# Editing a minibinder against a fungal CoA-binding domain

The surface this binder covers is a stretch of loops and helices, where nonpolar side chains and exposed backbone lie alongside charged residues. It belongs to a CoA-binding domain-containing protein from Sordariomycetes. The binder has 77 residues, arranged as an opening loop and two helices.

Target sequence: MSTEAAARIFFSSPLFAVVGASSNPAKFGHKIFAWYHAQSISATPVNPTAATVTALGQEHAAVPNLSALPRPKETSVSIITPPAAMLKVLKEARELGIPAVWLQPGSFDDAVIAYAREEGAFNAVVAGDGGRGHEGWCVLVDGERALKAAGKLGEPDRGLERANEQPGTKLASQ

Starting binder: NDDDDYGQGDPAFYRPWRRMNPEILAFARRELAENERAFRRARRRVARRPTARDLRMARYLEGKVDRLRAYIAILLA

Structures and outcomes here are all computed, and none is measured in an experiment. Each candidate is compared with the parent, the best design so far. Edits always refer to the binder, and target residues are marked as such.

## Y6->F + Y14->I

Q: What happens when an opening-loop tyrosine loses its hydroxyl and a first-helix tyrosine loses its ring?

A: Computed binding goes down, so the parent stays. F6 keeps most of the old packing, trading target V19 for P82. I14, however, loses the contacts Y14 makes with target K27 and F28. That shorter reach may be the cost, though neither edit is tested alone.

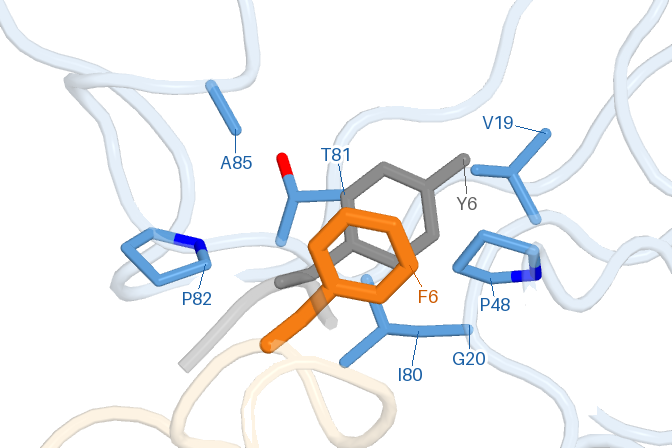
Y6->F near target V19, G20, P48, T81 and P82, with the old side chain gray, the new one orange and target residues blue. Dashes in these pictures mark polar contacts in a single prediction; the description keeps to bonds found in a majority of the models.

## E31->Q + K64->F

Q: How does the binder fare with one charge removed from each helix?

A: This candidate outperforms the parent in silico and replaces it. Binder E31 sits close to target E144, negative against negative. Q31 keeps the hydrogen bond to target Q39 and adds one to E144. F64, like the lysine, only grazes the target, so relief of repulsion is the likelier explanation.

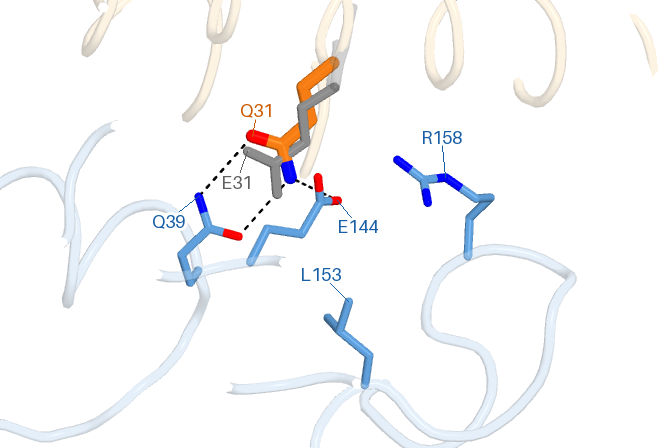
E31->Q beside target Q39 and E144.

## G7->S + R19->A + E34->L

Q: What if a loop glycine becomes serine while the first helix swaps two charged residues for nonpolar ones?

A: Computed binding drops sharply, with no reliable pose, and the edits are discarded. Alanine cannot form the salt bridge R19 makes with target E135, and serine may restrict the loop near target P82. E34 has no stable contact to lose. Without a pose, these explanations remain guesses.

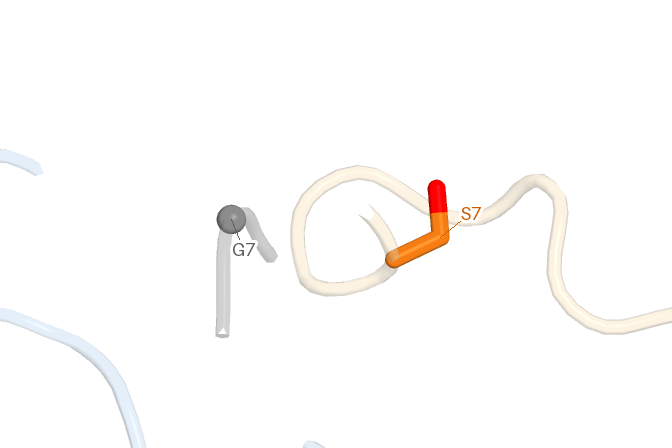
G7->S laid onto the parent's pose, with no target residue close enough to draw.

## Y6->M + W17->F + R56->K

Q: Do two smaller hydrophobic residues and a different positive charge change the picture?

A: They are expected to reduce affinity greatly, and the parent is kept. Binder W17 packs against target F28, I32, I80, Q104, P105 and C138 and hydrogen-bonds to the P105 backbone. F17, smaller and lacking the ring NH, touches only P105 in a shifted pose. M6 also loses target V19 and G20, while position 56 has little contact either way. The tryptophan is probably the main loss.

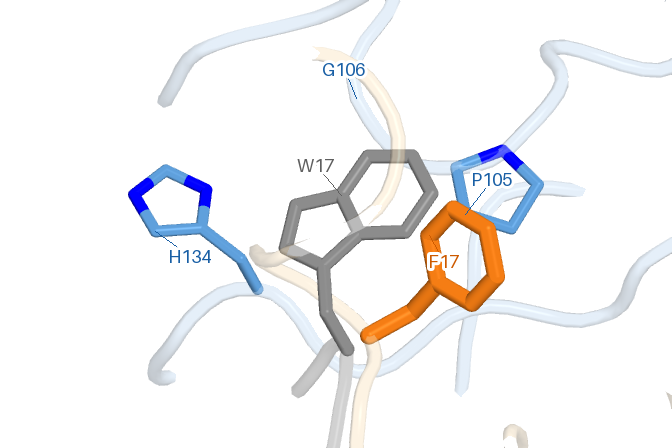
W17->F near target P105, G106 and H134, with the old binder laid onto the new pose.

## R18->Q + I74->V + A77->V

Q: What comes of a glutamine in the first helix and two valines at the binder's tail end?

A: Computed binding goes up, and all three edits carry forward. V77 packs against target P25 and A26, where alanine has no lasting contact. V74 keeps target H30, gives up L56 and gains packing and a backbone hydrogen bond with K31. Q18 loses only a faint touch on target F28. A better-seated tail plausibly accounts for the gain.

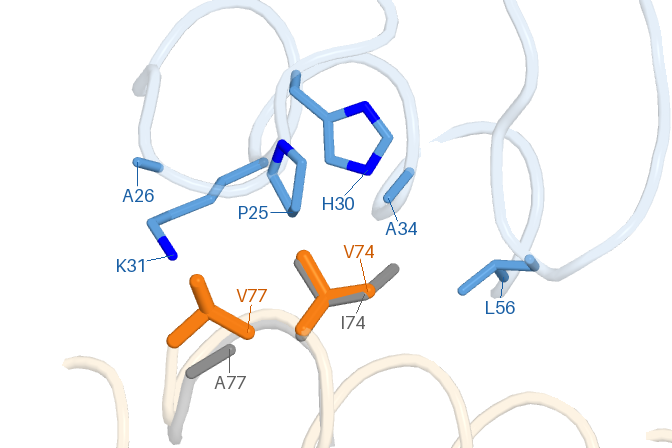
I74->V + A77->V near target P25, A26, H30 and K31.

## G9->D + Y71->F

Q: What does an extra acid in the opening loop do, paired with one less hydroxyl on the second helix?

A: Computed binding holds level, so the parent remains. D9 forms a salt bridge with target K27. F71 keeps the packing on target A34, W35 and A38 and adds L140, suggesting the hydroxyl is dispensable. The contacts do not explain why these additions bring no gain.

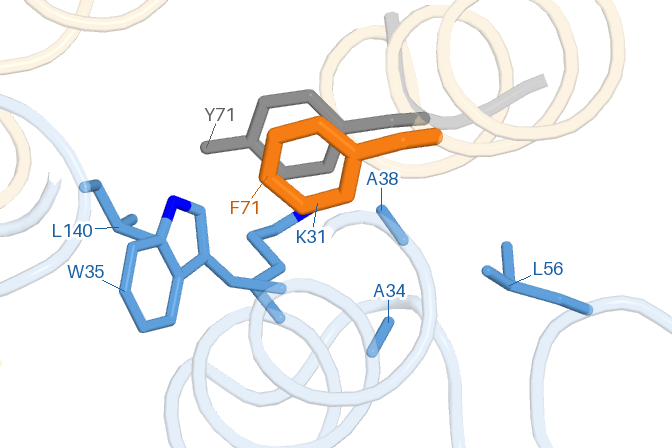
Y71->F among target A34, W35, A38 and L140.

## F27->V + Y60->W

Q: Suppose the first helix gives up a ring and the second gets a larger one?

A: The candidate performs about like the parent in silico and is not adopted. Although the pose shifts, V27 still packs against target V141, and W60 keeps target P156 while adding G154. Both sites may tolerate a range of sizes, or the effects may cancel.

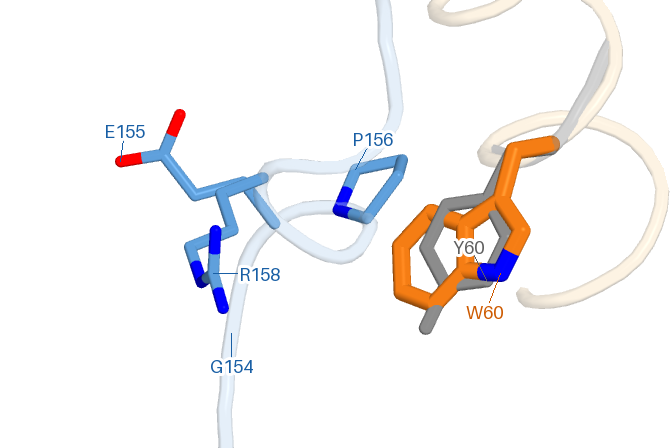
Y60->W beside target G154, E155 and P156.

## D3->E + N21->Q + Q31->M

Q: How do two slightly longer polar side chains and a first-helix methionine compare with the parent?

A: Expected affinity is essentially unchanged, and so is the parent. E3 brushes target P48, and Q21 loses a marginal contact with target F28. M31 gives up the hydrogen bonds to target Q39 and E144. This suggests that lacking a negative charge matters more at position 31 than making those bonds.

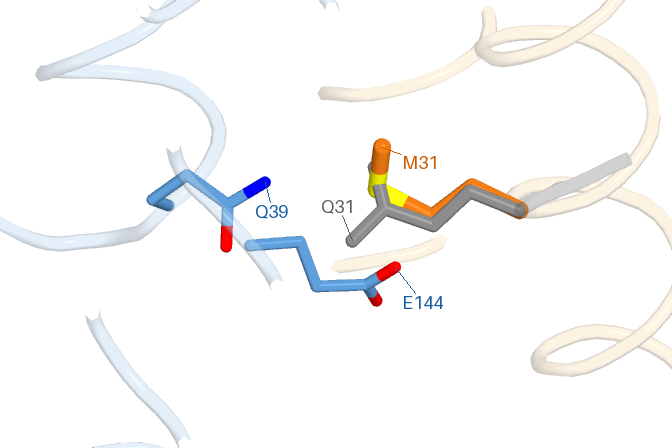
Q31->M beside target Q39 and E144.

## R56->I + L61->D + A70->L

Q: What follows from redistributing charged and nonpolar residues along the second helix?

A: The candidate underperforms badly in silico, yields no trustworthy pose and is dropped. In the parent, R56 and A70 only skim target E165 and L56, respectively, while L61 packs against target P156. Aspartate suits that nonpolar contact poorly and tends to destabilize helices, making it a reasonable suspect.

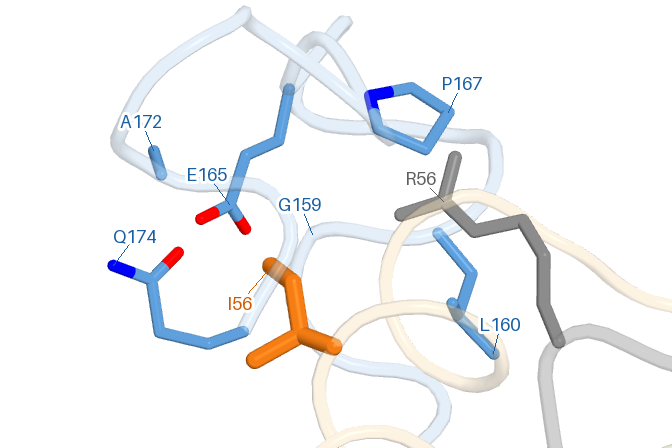
R56->I laid onto the parent's pose, near target G159, L160, E165 and P167.

## F13->R + L61->F + V77->F

Q: What if the first helix loses a phenylalanine while the second helix and tail each gain one?

A: These edits are expected to reduce affinity and are left behind. Binder F13 lies against target I80, T81, P82 and G106, whereas R13 finds no stable partner and the pose moves. F61 trades target P156 for E155, and F77 keeps target P25 and A26. Putting a charge on F13's largely nonpolar patch probably does the harm.

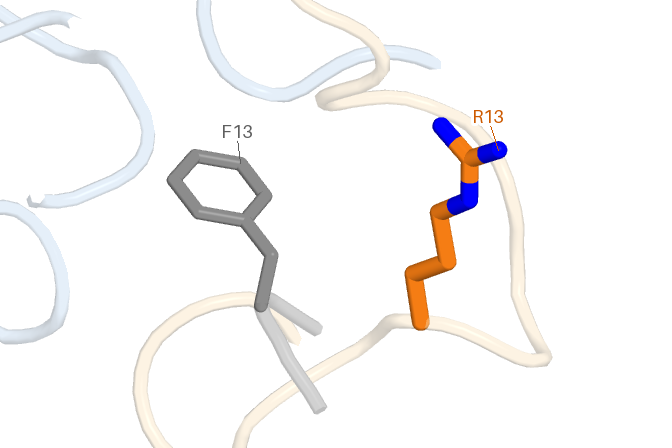
F13->R with the old binder laid onto the new pose and no target residue close enough to draw.

## D3->L + D5->N + R67->P

Q: How does the design respond to a less acidic loop and a proline in the second helix?

A: Computed binding falls steeply, so the parent stands. Neither aspartate has a steady contact, but R67 packs on target A38 and hydrogen-bonds to its backbone and to target S40. Proline cannot donate those bonds and may distort the helix. Binder Q8 also loses its bond to the target G29 backbone.

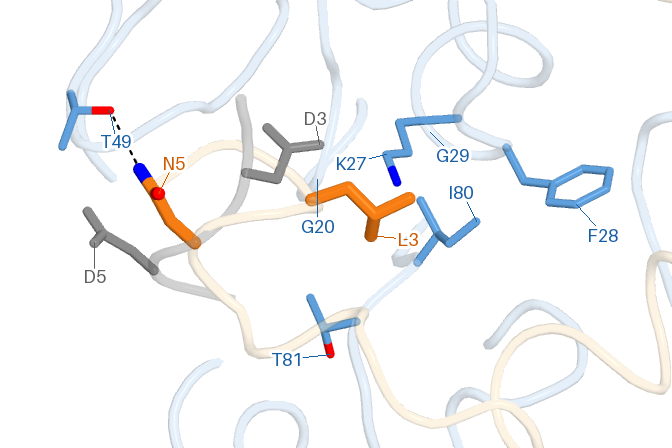
D3->L + D5->N near target G20, K27, T49 and T81.

## P16->L + E23->Q + Y60->W

Q: What about leucine and glutamine in the first helix, with tryptophan again at position 60?

A: The combination is expected to enhance affinity and becomes the parent. L16 keeps target E135 and adds P105. Where E23 only grazes the target, Q23 hydrogen-bonds to the backbone of target R132 and H134 and packs on G133, H134 and V141. Its amide can donate hydrogen bonds, which a carboxylate cannot. W60 moves from target P156 to G154. Its earlier, neutral appearance points toward the first-helix edits, without proving it.

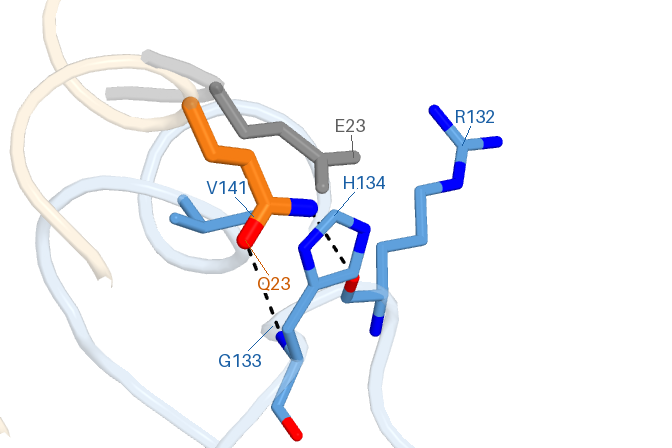
E23->Q beside target R132, G133, H134 and V141.

## D3->T + F27->W + V77->I

Q: What happens with threonine in the loop and added bulk at positions 27 and 77?

A: Computed binding goes down a long way, and nothing carries forward. W27 leaves target R132 and V141 for W35 and E144, hydrogen-bonding to the latter. Meanwhile binder W17 loses target I32, Q104 and its bond to P105, so the larger ring may unseat the helix. I77 loses target A26, and T3 loses a faint contact with target T49.

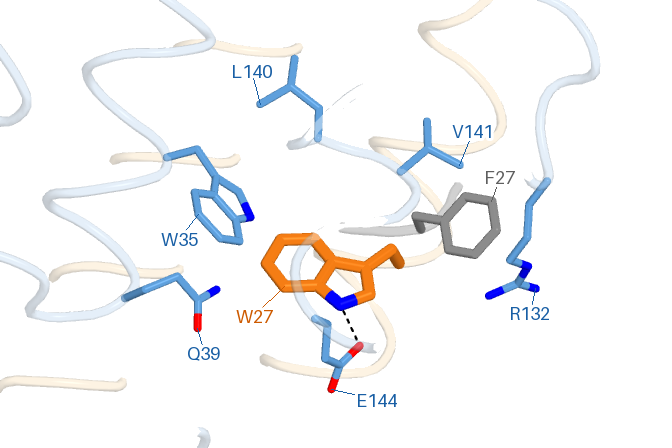
F27->W among target W35, R132, V141 and E144.

## F13->L + F64->V + R67->H

Q: What is the effect of shrinking three large side chains across both helices?

A: The result underperforms by a wide margin in silico and is set aside. Of F13's patch, L13 retains only target G106. V64 no longer reaches target A38 and Q39. H67 packs on target A38 and L56 but lacks arginine's hydrogen bonds. Binder Q8 and W17 also lose bonds to the target backbone, so the blame cannot be assigned to one edit.

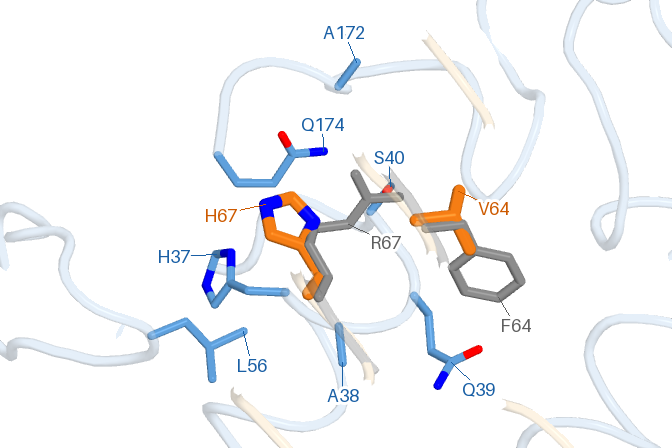
R67->H + F64->V near target A38, Q39, S40 and L56.

## W17->A + R19->N + Q31->S

Q: And if three side chains are shortened on the first helix alone?

A: Expected affinity is much lower, leaving the parent in place. A17 keeps only target F28 from tryptophan's broad contact, and N19 loses the salt bridge to target E135. S31 hydrogen-bonds to target E144 instead of Q39, and binder Q23 loses its bonds to the target backbone. As with F17, an underfilled tryptophan site is a likely contributor.

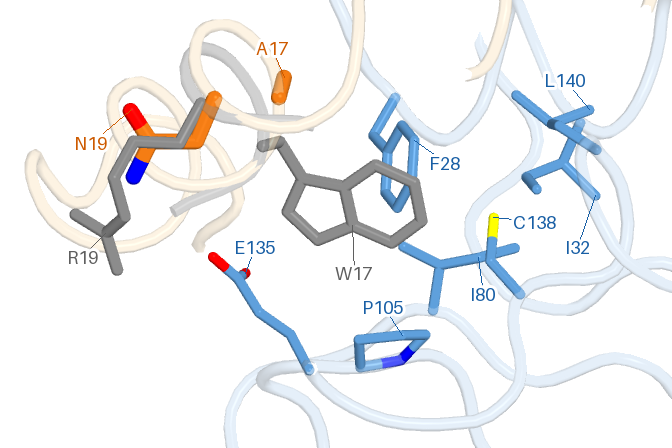
W17->A + R19->N near target F28, I32, P105 and E135.

## Y71->I + V74->D

Q: What do isoleucine and aspartate do near the end of the second helix?

A: Computed binding goes down heavily, and the edits are not kept. I71 retains target W35 and A38 but loses A34. D74 gains a hydrogen bond to target H30 and keeps the backbone bond to K31, yet no longer packs against it. The pose shifts, loosening binder M20 and Q23. The new bond apparently cannot make up for the lost packing.

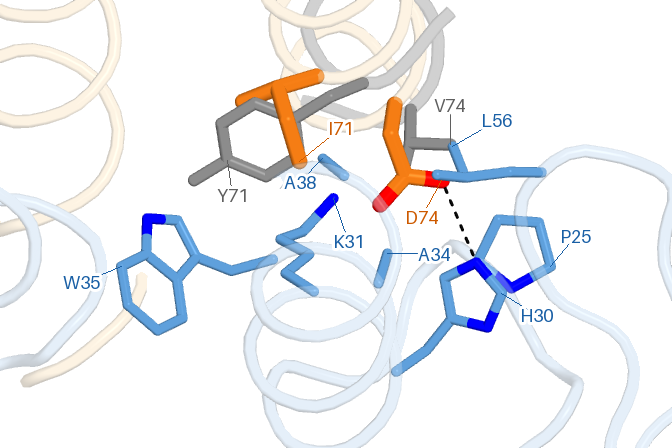
Y71->I + V74->D near target H30, K31, A34, W35 and A38.

## What this target wants from a binder

The best design carries P16->L + R18->Q + E23->Q + E31->Q + Y60->W + K64->F + I74->V + A77->V. It far outperforms the start in silico, with a confidently predicted interface.

Final binder: NDDDDYGQGDPAFYRLWQRMNPQILAFARRQLAENERAFRRARRRVARRPTARDLRMARWLEGFVDRLRAYIAVLLV

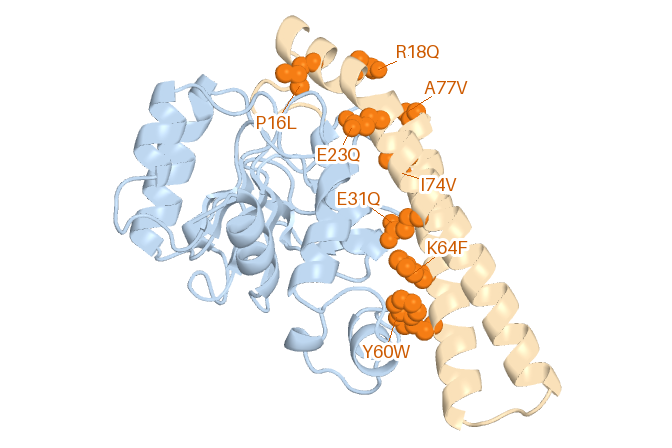
The final complex, with the target pale blue, the binder pale orange and side chains that differ from the start as orange spheres.

Because edits come in groups, single-position preferences are inferences. The predictions favor an aromatic core: binder W17 between target F28 and P105, F13 against target I80 to P82, and tyrosine or phenylalanine at 71 against target A34, W35 and A38. In the loop, Y6 packs near target P48 while Q8 bonds to the target backbone.

Around that core, they favor R19 paired with target E135, R67 bonding to target A38 and S40, glutamine at 23 for the target R132 to H134 backbone, and an uncharged residue at 31 beside target E144. Leucine at 16 and valines at 74 and 77 add nonpolar packing.

They disfavor shrinking W17 or F13, enlarging position 27 to tryptophan, putting proline at 67, and placing charges at the packing positions 13, 61 and 74.